# Nanobody substitutions against an Rrf2 family protein

The target is a bacterial Rrf2 family protein: MKISVRFTAAVHTLLCIRYFEKDMRVTSDFISASTGVNAVIIRKILLQLQKAGLVETAAGVGGSHLAQTADKITLLDVYNAINEGDEERDIFNFHPKPNPKCPVGRKIHLVLDDKLDDAQNAMKDSLSKTTIADLSKDI

The starting nanobody, numbered sequentially rather than by an antibody scheme: EVQLVESGGGLVQTGGSLRLSCTASGSISRFDFMGWYRQVPGTQYELVAGIFSSGGIYYEDSVKGRFTISRDNAKNTLYLQMNSLKPEDTGMYYCAGFTLRLFGFSWGQGTQVTVSS

Predicted complex (target, then binder):
Amino acid sequence: MKISVRFTAAVHTLLCIRYFEKDMRVTSDFISASTGVNAVIIRKILLQLQKAGLVETAAGVGGSHLAQTADKITLLDVYNAINEGDEERDIFNFHPKPNPKCPVGRKIHLVLDDKLDDAQNAMKDSLSKTTIADLSKDI
Amino acid sequence: EVQLVESGGGLVQTGGSLRLSCTASGSISRFDFMGWYRQVPGTQYELVAGIFSSGGIYYEDSVKGRFTISRDNAKNTLYLQMNSLKPEDTGMYYCAGFTLRLFGFSWGQGTQVTVSS
């Protein structure tokens, strides 16, 4: 799985909630206006973040709130929420069904899997070091 | 510190129009978000319309198609054109600007809008 536009929209969504939740009802339409992302996609992101325990969203036209303090929500938490249930190798997609009768096709997983795992783990380690609160300080 | 001053409120008949202005003491380009809020006494503030520095515009459902928010950076002024006014639009209207760097709002003192039936 590669990092999608949905990940950056999700981070922006959380920042929008953090900045405005005390002064207004933060709805999907408001977030859509801020992000430039279609409101249908924003609603799907909010559902994913809610399922992951990162936001609370009232039914109907209610607003969204952070379900945890911004200093406890890491970028890795957001990545995992948006990639719900996906395998750890989601950044890199293997081409389907390497030919086992080809010497390269027979061995490609053996020679490449560890390198892809290392790269993905390094990305996840980096994401785990940054919180939503950290991003707020830099803006 | 930028100060915000609203004007243009008043008494108007149902179906009428008003144009609210919010003049800033400094550059409004510094705000990441500006908006118009309204309050009927004893109720919570309601965001009526907002404009992001990126150009994104928000309208509350009850005012869509009737209200238009705009800004003039050269005049450091935010506007709200209010058409087809209804008694439900009655309230005190506040201009507000939000700055991400300061993580806070600057508020005006408000201008009264009264729509008679």

All structures and binding effects described here are computed, not measured.

## F33V

The binder's F33, in CDR1, rests against F20 and F30, two helical residues of the target. With valine there, predicted affinity falls, and the starting sequence remains the parent. The variant has no reliable modelled pose. Valine is hydrophobic too, but probably too short to replace a ring that reaches both phenylalanines.

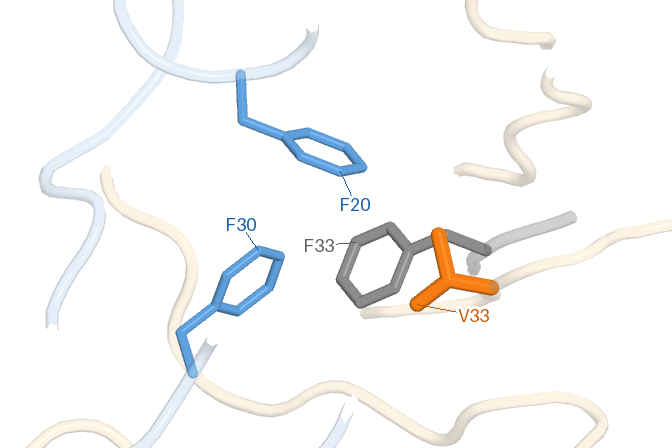
F33V beside target F20 and F30, with the old side chain in gray, the new one in orange and target residues in blue. Dashes in these pictures mark polar contacts in a single prediction; only those that persist from model to model count as bonds in the text.

## F52M/L100F

In CDR2, F52 covers target F20, F30, A33 and S34, while L100 in CDR3 meets target Y19 and I139. Changing both lowers predicted affinity and leaves the binding arrangement uncertain. Flexible methionine may be a poor substitute for a flat ring with so many neighbors, but the two effects cannot be separated.

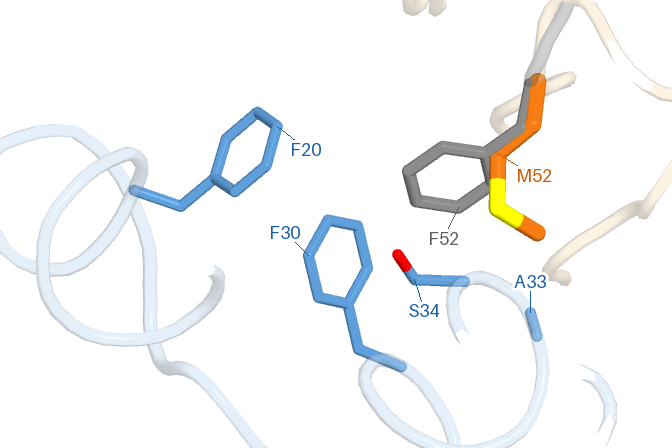
F52M with target F20, F30, A33 and S34, the variant laid onto the parent's pose.

## F52L/S54V/F98Y

This variant changes F52, its CDR2 neighbor S54, which grazes target S34, and F98 in CDR3, which lies against target Y19 and F20. Predicted affinity falls, and no dependable complex emerges. Leucine may cover less of the aromatic surface, or the tyrosine hydroxyl may lack a partner. Valine could also contribute.

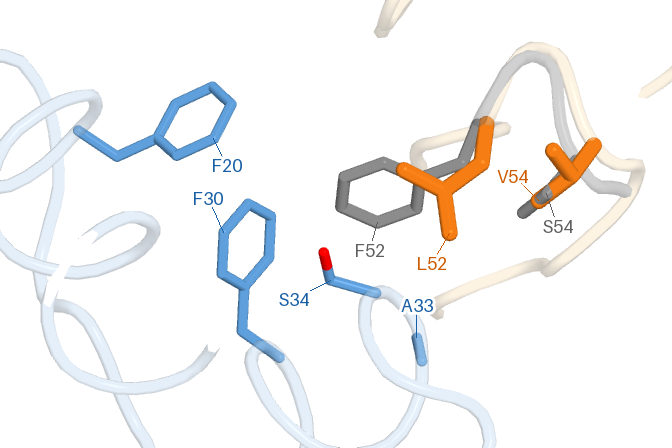
F52L and S54V with target F20, F30, A33 and S34, the variant laid onto the parent's pose.

## I57V/F103V

I57 in CDR2 only brushes target A33, whereas F103 in CDR3 leans on target R18 and Y19. The double substitution brings a fall in predicted affinity, with no trustworthy pose to inspect. Position 103 is the likelier cause, since valine gives up the ring's surface and offers the arginine no polar partner, but neither change is isolated.

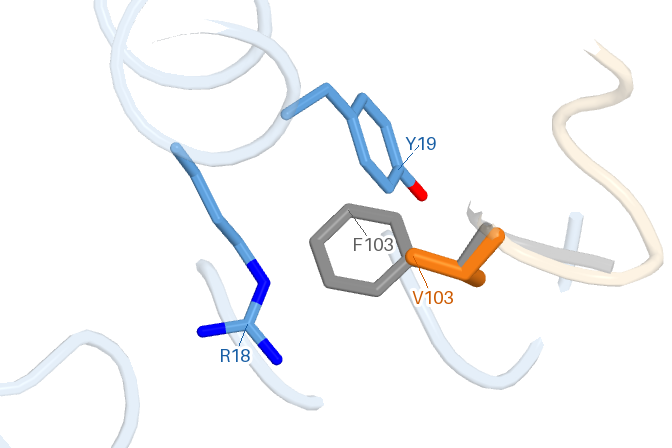
F103V beside target R18 and Y19.

## F98L

Here the binder's F98 ring, which touches target Y19 and F20, is the only thing replaced. Predicted affinity drops and the nanobody's placement becomes unclear. As at position 33, a smaller aliphatic side chain seems unable to stand in for phenylalanine against two target rings. The parent sequence is still the starting one.

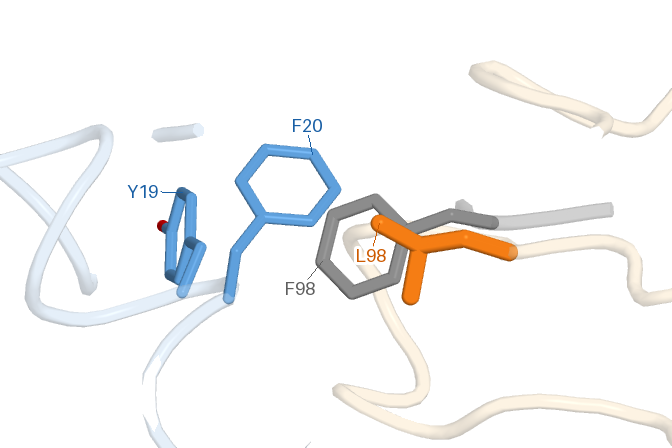
F98L beside target Y19 and F20.

## L100Y/F105L

Both substitutions are in CDR3, where L100 contacts target Y19 and I139, and F105 contacts target F20 and D23. Predicted affinity rises sharply, and this variant becomes the parent sequence.

Y100 keeps both of leucine's partners and also reaches F20, while L105 lets go of F20 and stays against D23. The F20 contact thus passes from one CDR3 position to another. A larger ring at 100 and a smaller side chain at 105 may fit this surface better together, though the gain cannot be assigned to either alone.

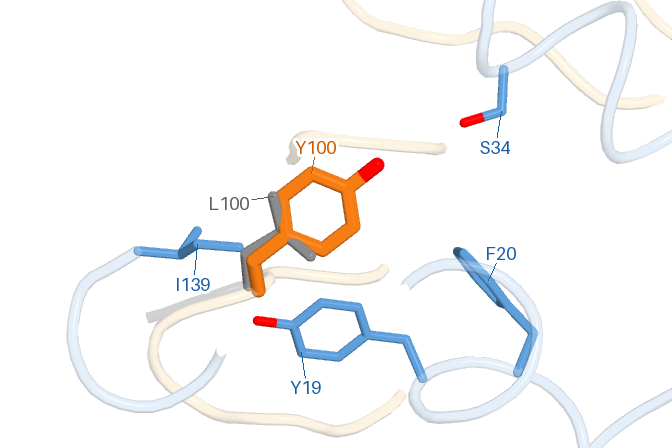
L100Y with target Y19, F20, S34 and I139.

## F52H/Y100F/R101H

This variant alters F52 on the target's F20/F30 patch, Y100 against target Y19, F20 and I139, and the CDR3 residue R101, which skims I139. The result is a steep fall in predicted affinity, without a credible pose. Histidine puts a smaller, more polar ring on a largely hydrophobic surface, which is a plausible cost. The lost hydroxyl at 100 and the change at 101 may also matter.

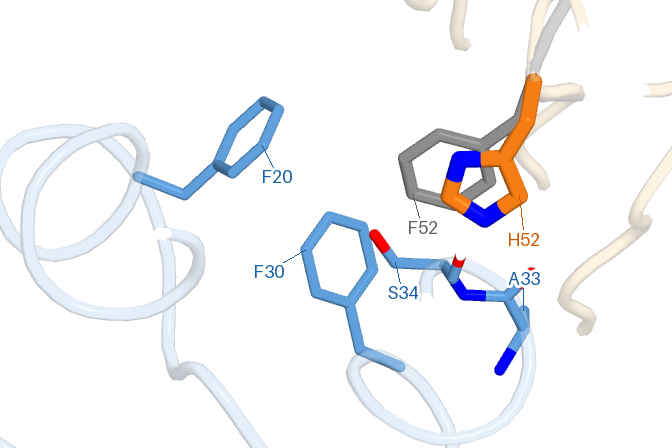
F52H with target F20, F30, A33 and S34, the variant laid onto the parent's pose.

## F98T/R101K

The binder's F98 sits against target Y19 and F20, and R101 has only its glancing contact with I139. Predicted affinity falls a long way, and the model cannot place the nanobody with any certainty. Lysine preserves the charge at 101, so suspicion rests on the small, polar threonine. That reading agrees with F98L, which also removes the ring.

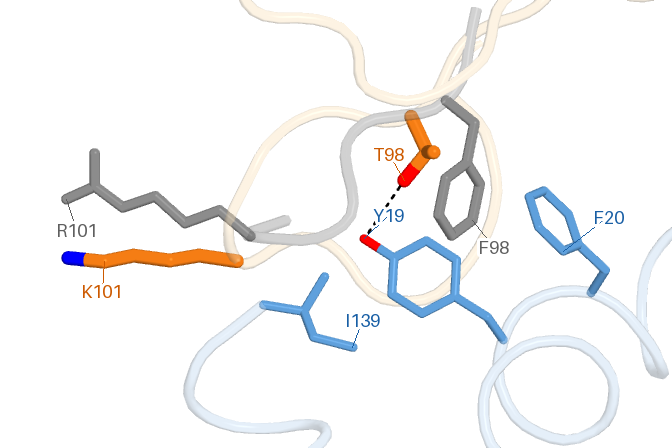
F98T and R101K with target Y19, F20 and I139.

## R101S

Serine alone replaces the binder's R101, removing a positive charge and the long side chain that brushes target I139. Predicted affinity is essentially unchanged, so the parent keeps arginine. S101 has no persistent partner on the target, suggesting that the original contact contributes little.

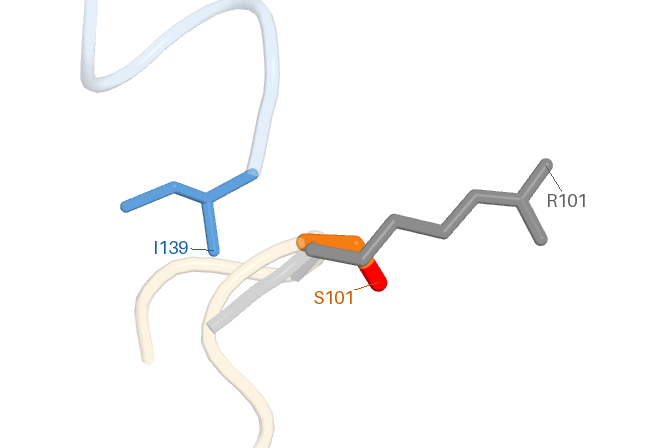
R101S near target I139.

## F103D

The binder's F103, lying against target R18 and Y19, becomes a small acidic residue. Predicted affinity rises, and D103 joins Y100 and L105 in the parent sequence.

The aspartate forms salt bridges with target R18 and K22, makes a backbone hydrogen bond to K22, and still touches Y19. This edge of the site is positively charged, and a carboxylate probably complements it better than a ring does. Valine, tried earlier alongside I57V, could offer no such pairing.

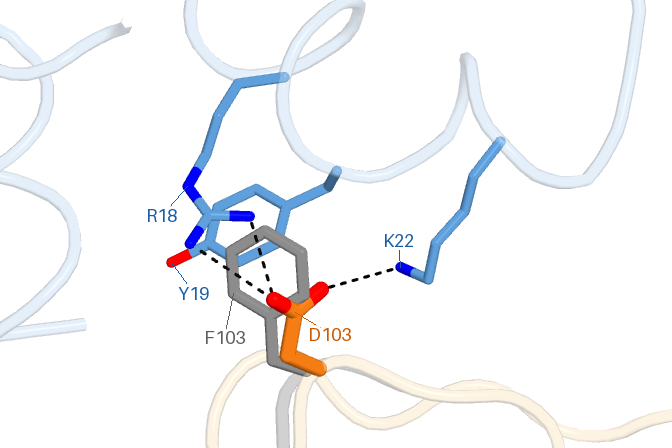
F103D with target R18, Y19 and K22.

## Y58L

Y58 in CDR2 lies across target D29 and F30. Leucine here causes a large fall in predicted affinity, and a well-defined complex is lost. The broad tyrosine side chain probably supplies coverage that leucine cannot, although this variant does not distinguish the ring's role from the hydroxyl's.

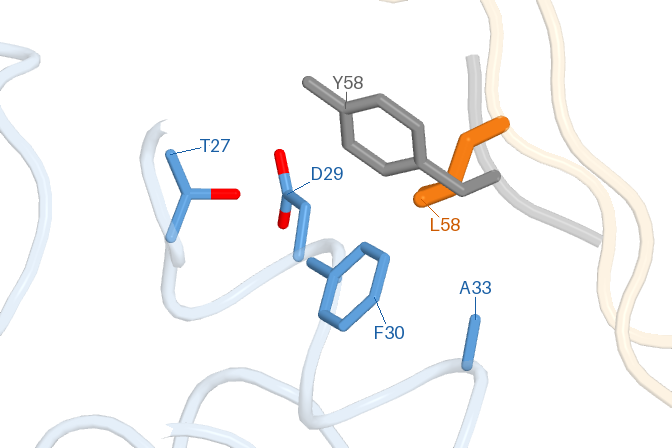
Y58L with target T27, D29, F30 and A33.

## G56W/R101K/L105Y

G56 in CDR2 makes slight contact with target A33, R101 grazes I139, and L105 rests on D23. With all three replaced, predicted affinity falls heavily and the pose is unresolved. Tryptophan could crowd the helix or distort a loop that relies on glycine's flexibility. Tyrosine also restores bulk at 105, possibly competing with Y100 for room near target F20. Neither explanation is tested separately.

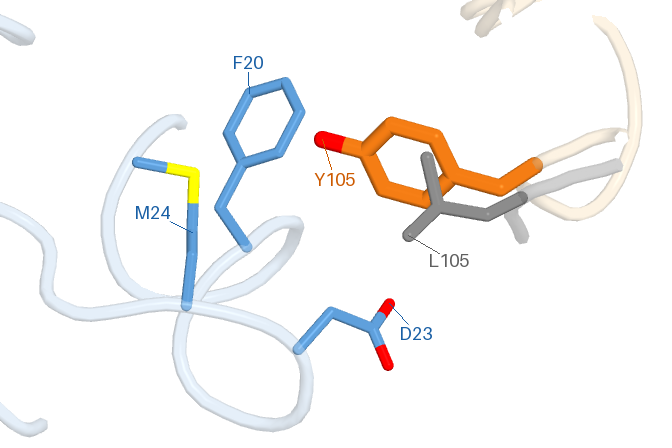
L105Y with target F20, D23 and M24.

## R30S

The binder's R30, in CDR1, has no lasting contact with the target. Serine leaves predicted affinity about where it was and is not carried forward. It finds no partner either, as expected of a position outside the interface.

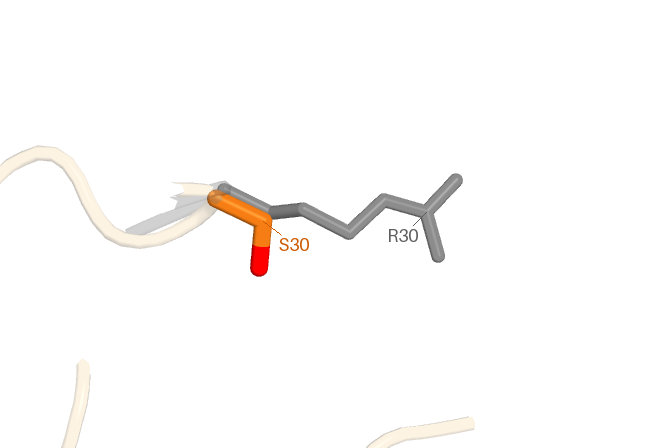
R30S, with no target residue close enough to be drawn.

## S54T/R101K/L102E

In the current parent, neither S54 in CDR2 nor L102 in CDR3 holds a stable contact, and R101 just reaches target I139. Predicted affinity rises with this combination, and all three substitutions enter the parent sequence.

None of the new side chains engages the target consistently, so the contacts do not explain the gain. An effect on loop shape or overall charge is possible, but no single substitution can be credited. R101K also appears in two variants that fared much worse, which points toward its companions as the cause there.

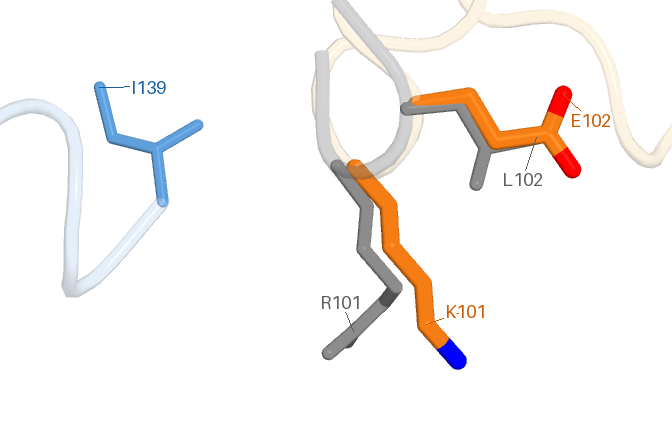
R101K and L102E near target I139.

## R30S

The binder's R30 is still without a regular target partner when serine is tried in the updated parent. Once again, predicted affinity hardly moves. S30 likewise stays out of the interface, and arginine is retained.

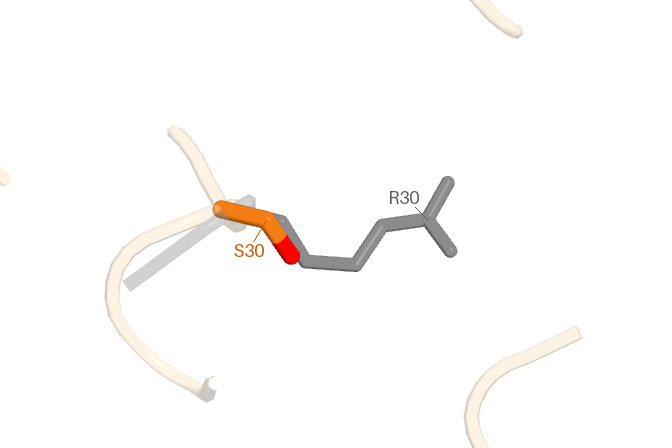
R30S in the updated parent, with no target residue near enough to show.

## What this target wants from a binder

The best design carries S54T/L100Y/R101K/L102E/F103D/F105L, with a confidently modelled interface and much higher predicted affinity than the start.

Its sequence is: EVQLVESGGGLVQTGGSLRLSCTASGSISRFDFMGWYRQVPGTQYELVAGIFSTGGIYYEDSVKGRFTISRDNAKNTLYLQMNSLKPEDTGMYYCAGFTYKEDGLSWGQGTQVTVSS

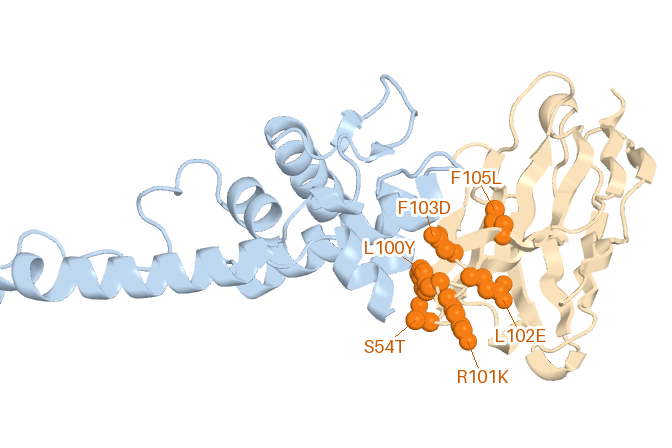
The whole final complex, with the target in pale blue, the binder in pale orange and side chains that differ from the start as orange spheres.

The predictions favor aromatic coverage of target Y19, F20 and F30, supplied by the binder's F33, F52, Y58, F98 and Y100. Single substitutions support keeping the rings at 33, 58 and 98. The case for F52 is less direct, because every replacement comes with other changes. Tyrosine at 100 is favored as a pair with leucine at 105, which sits against target D23.

Around that core, the predictions favor complementary charge, most clearly an aspartate at 103 facing target R18 and K22. The framework takes part as well: in the final model, the binder's L47 contacts target M24 and F30, while E60 and K64 form salt bridges with target R25 and D29, respectively. The binder's D61 remains close to the like-charged D29. None of these framework positions is varied, so their importance is untested.

Binder positions 30 and 101 tolerate serine with little predicted effect. The changes to avoid, according to these predictions, are smaller aliphatic or polar replacements for the central rings and, less certainly, added bulk at 56 or 105.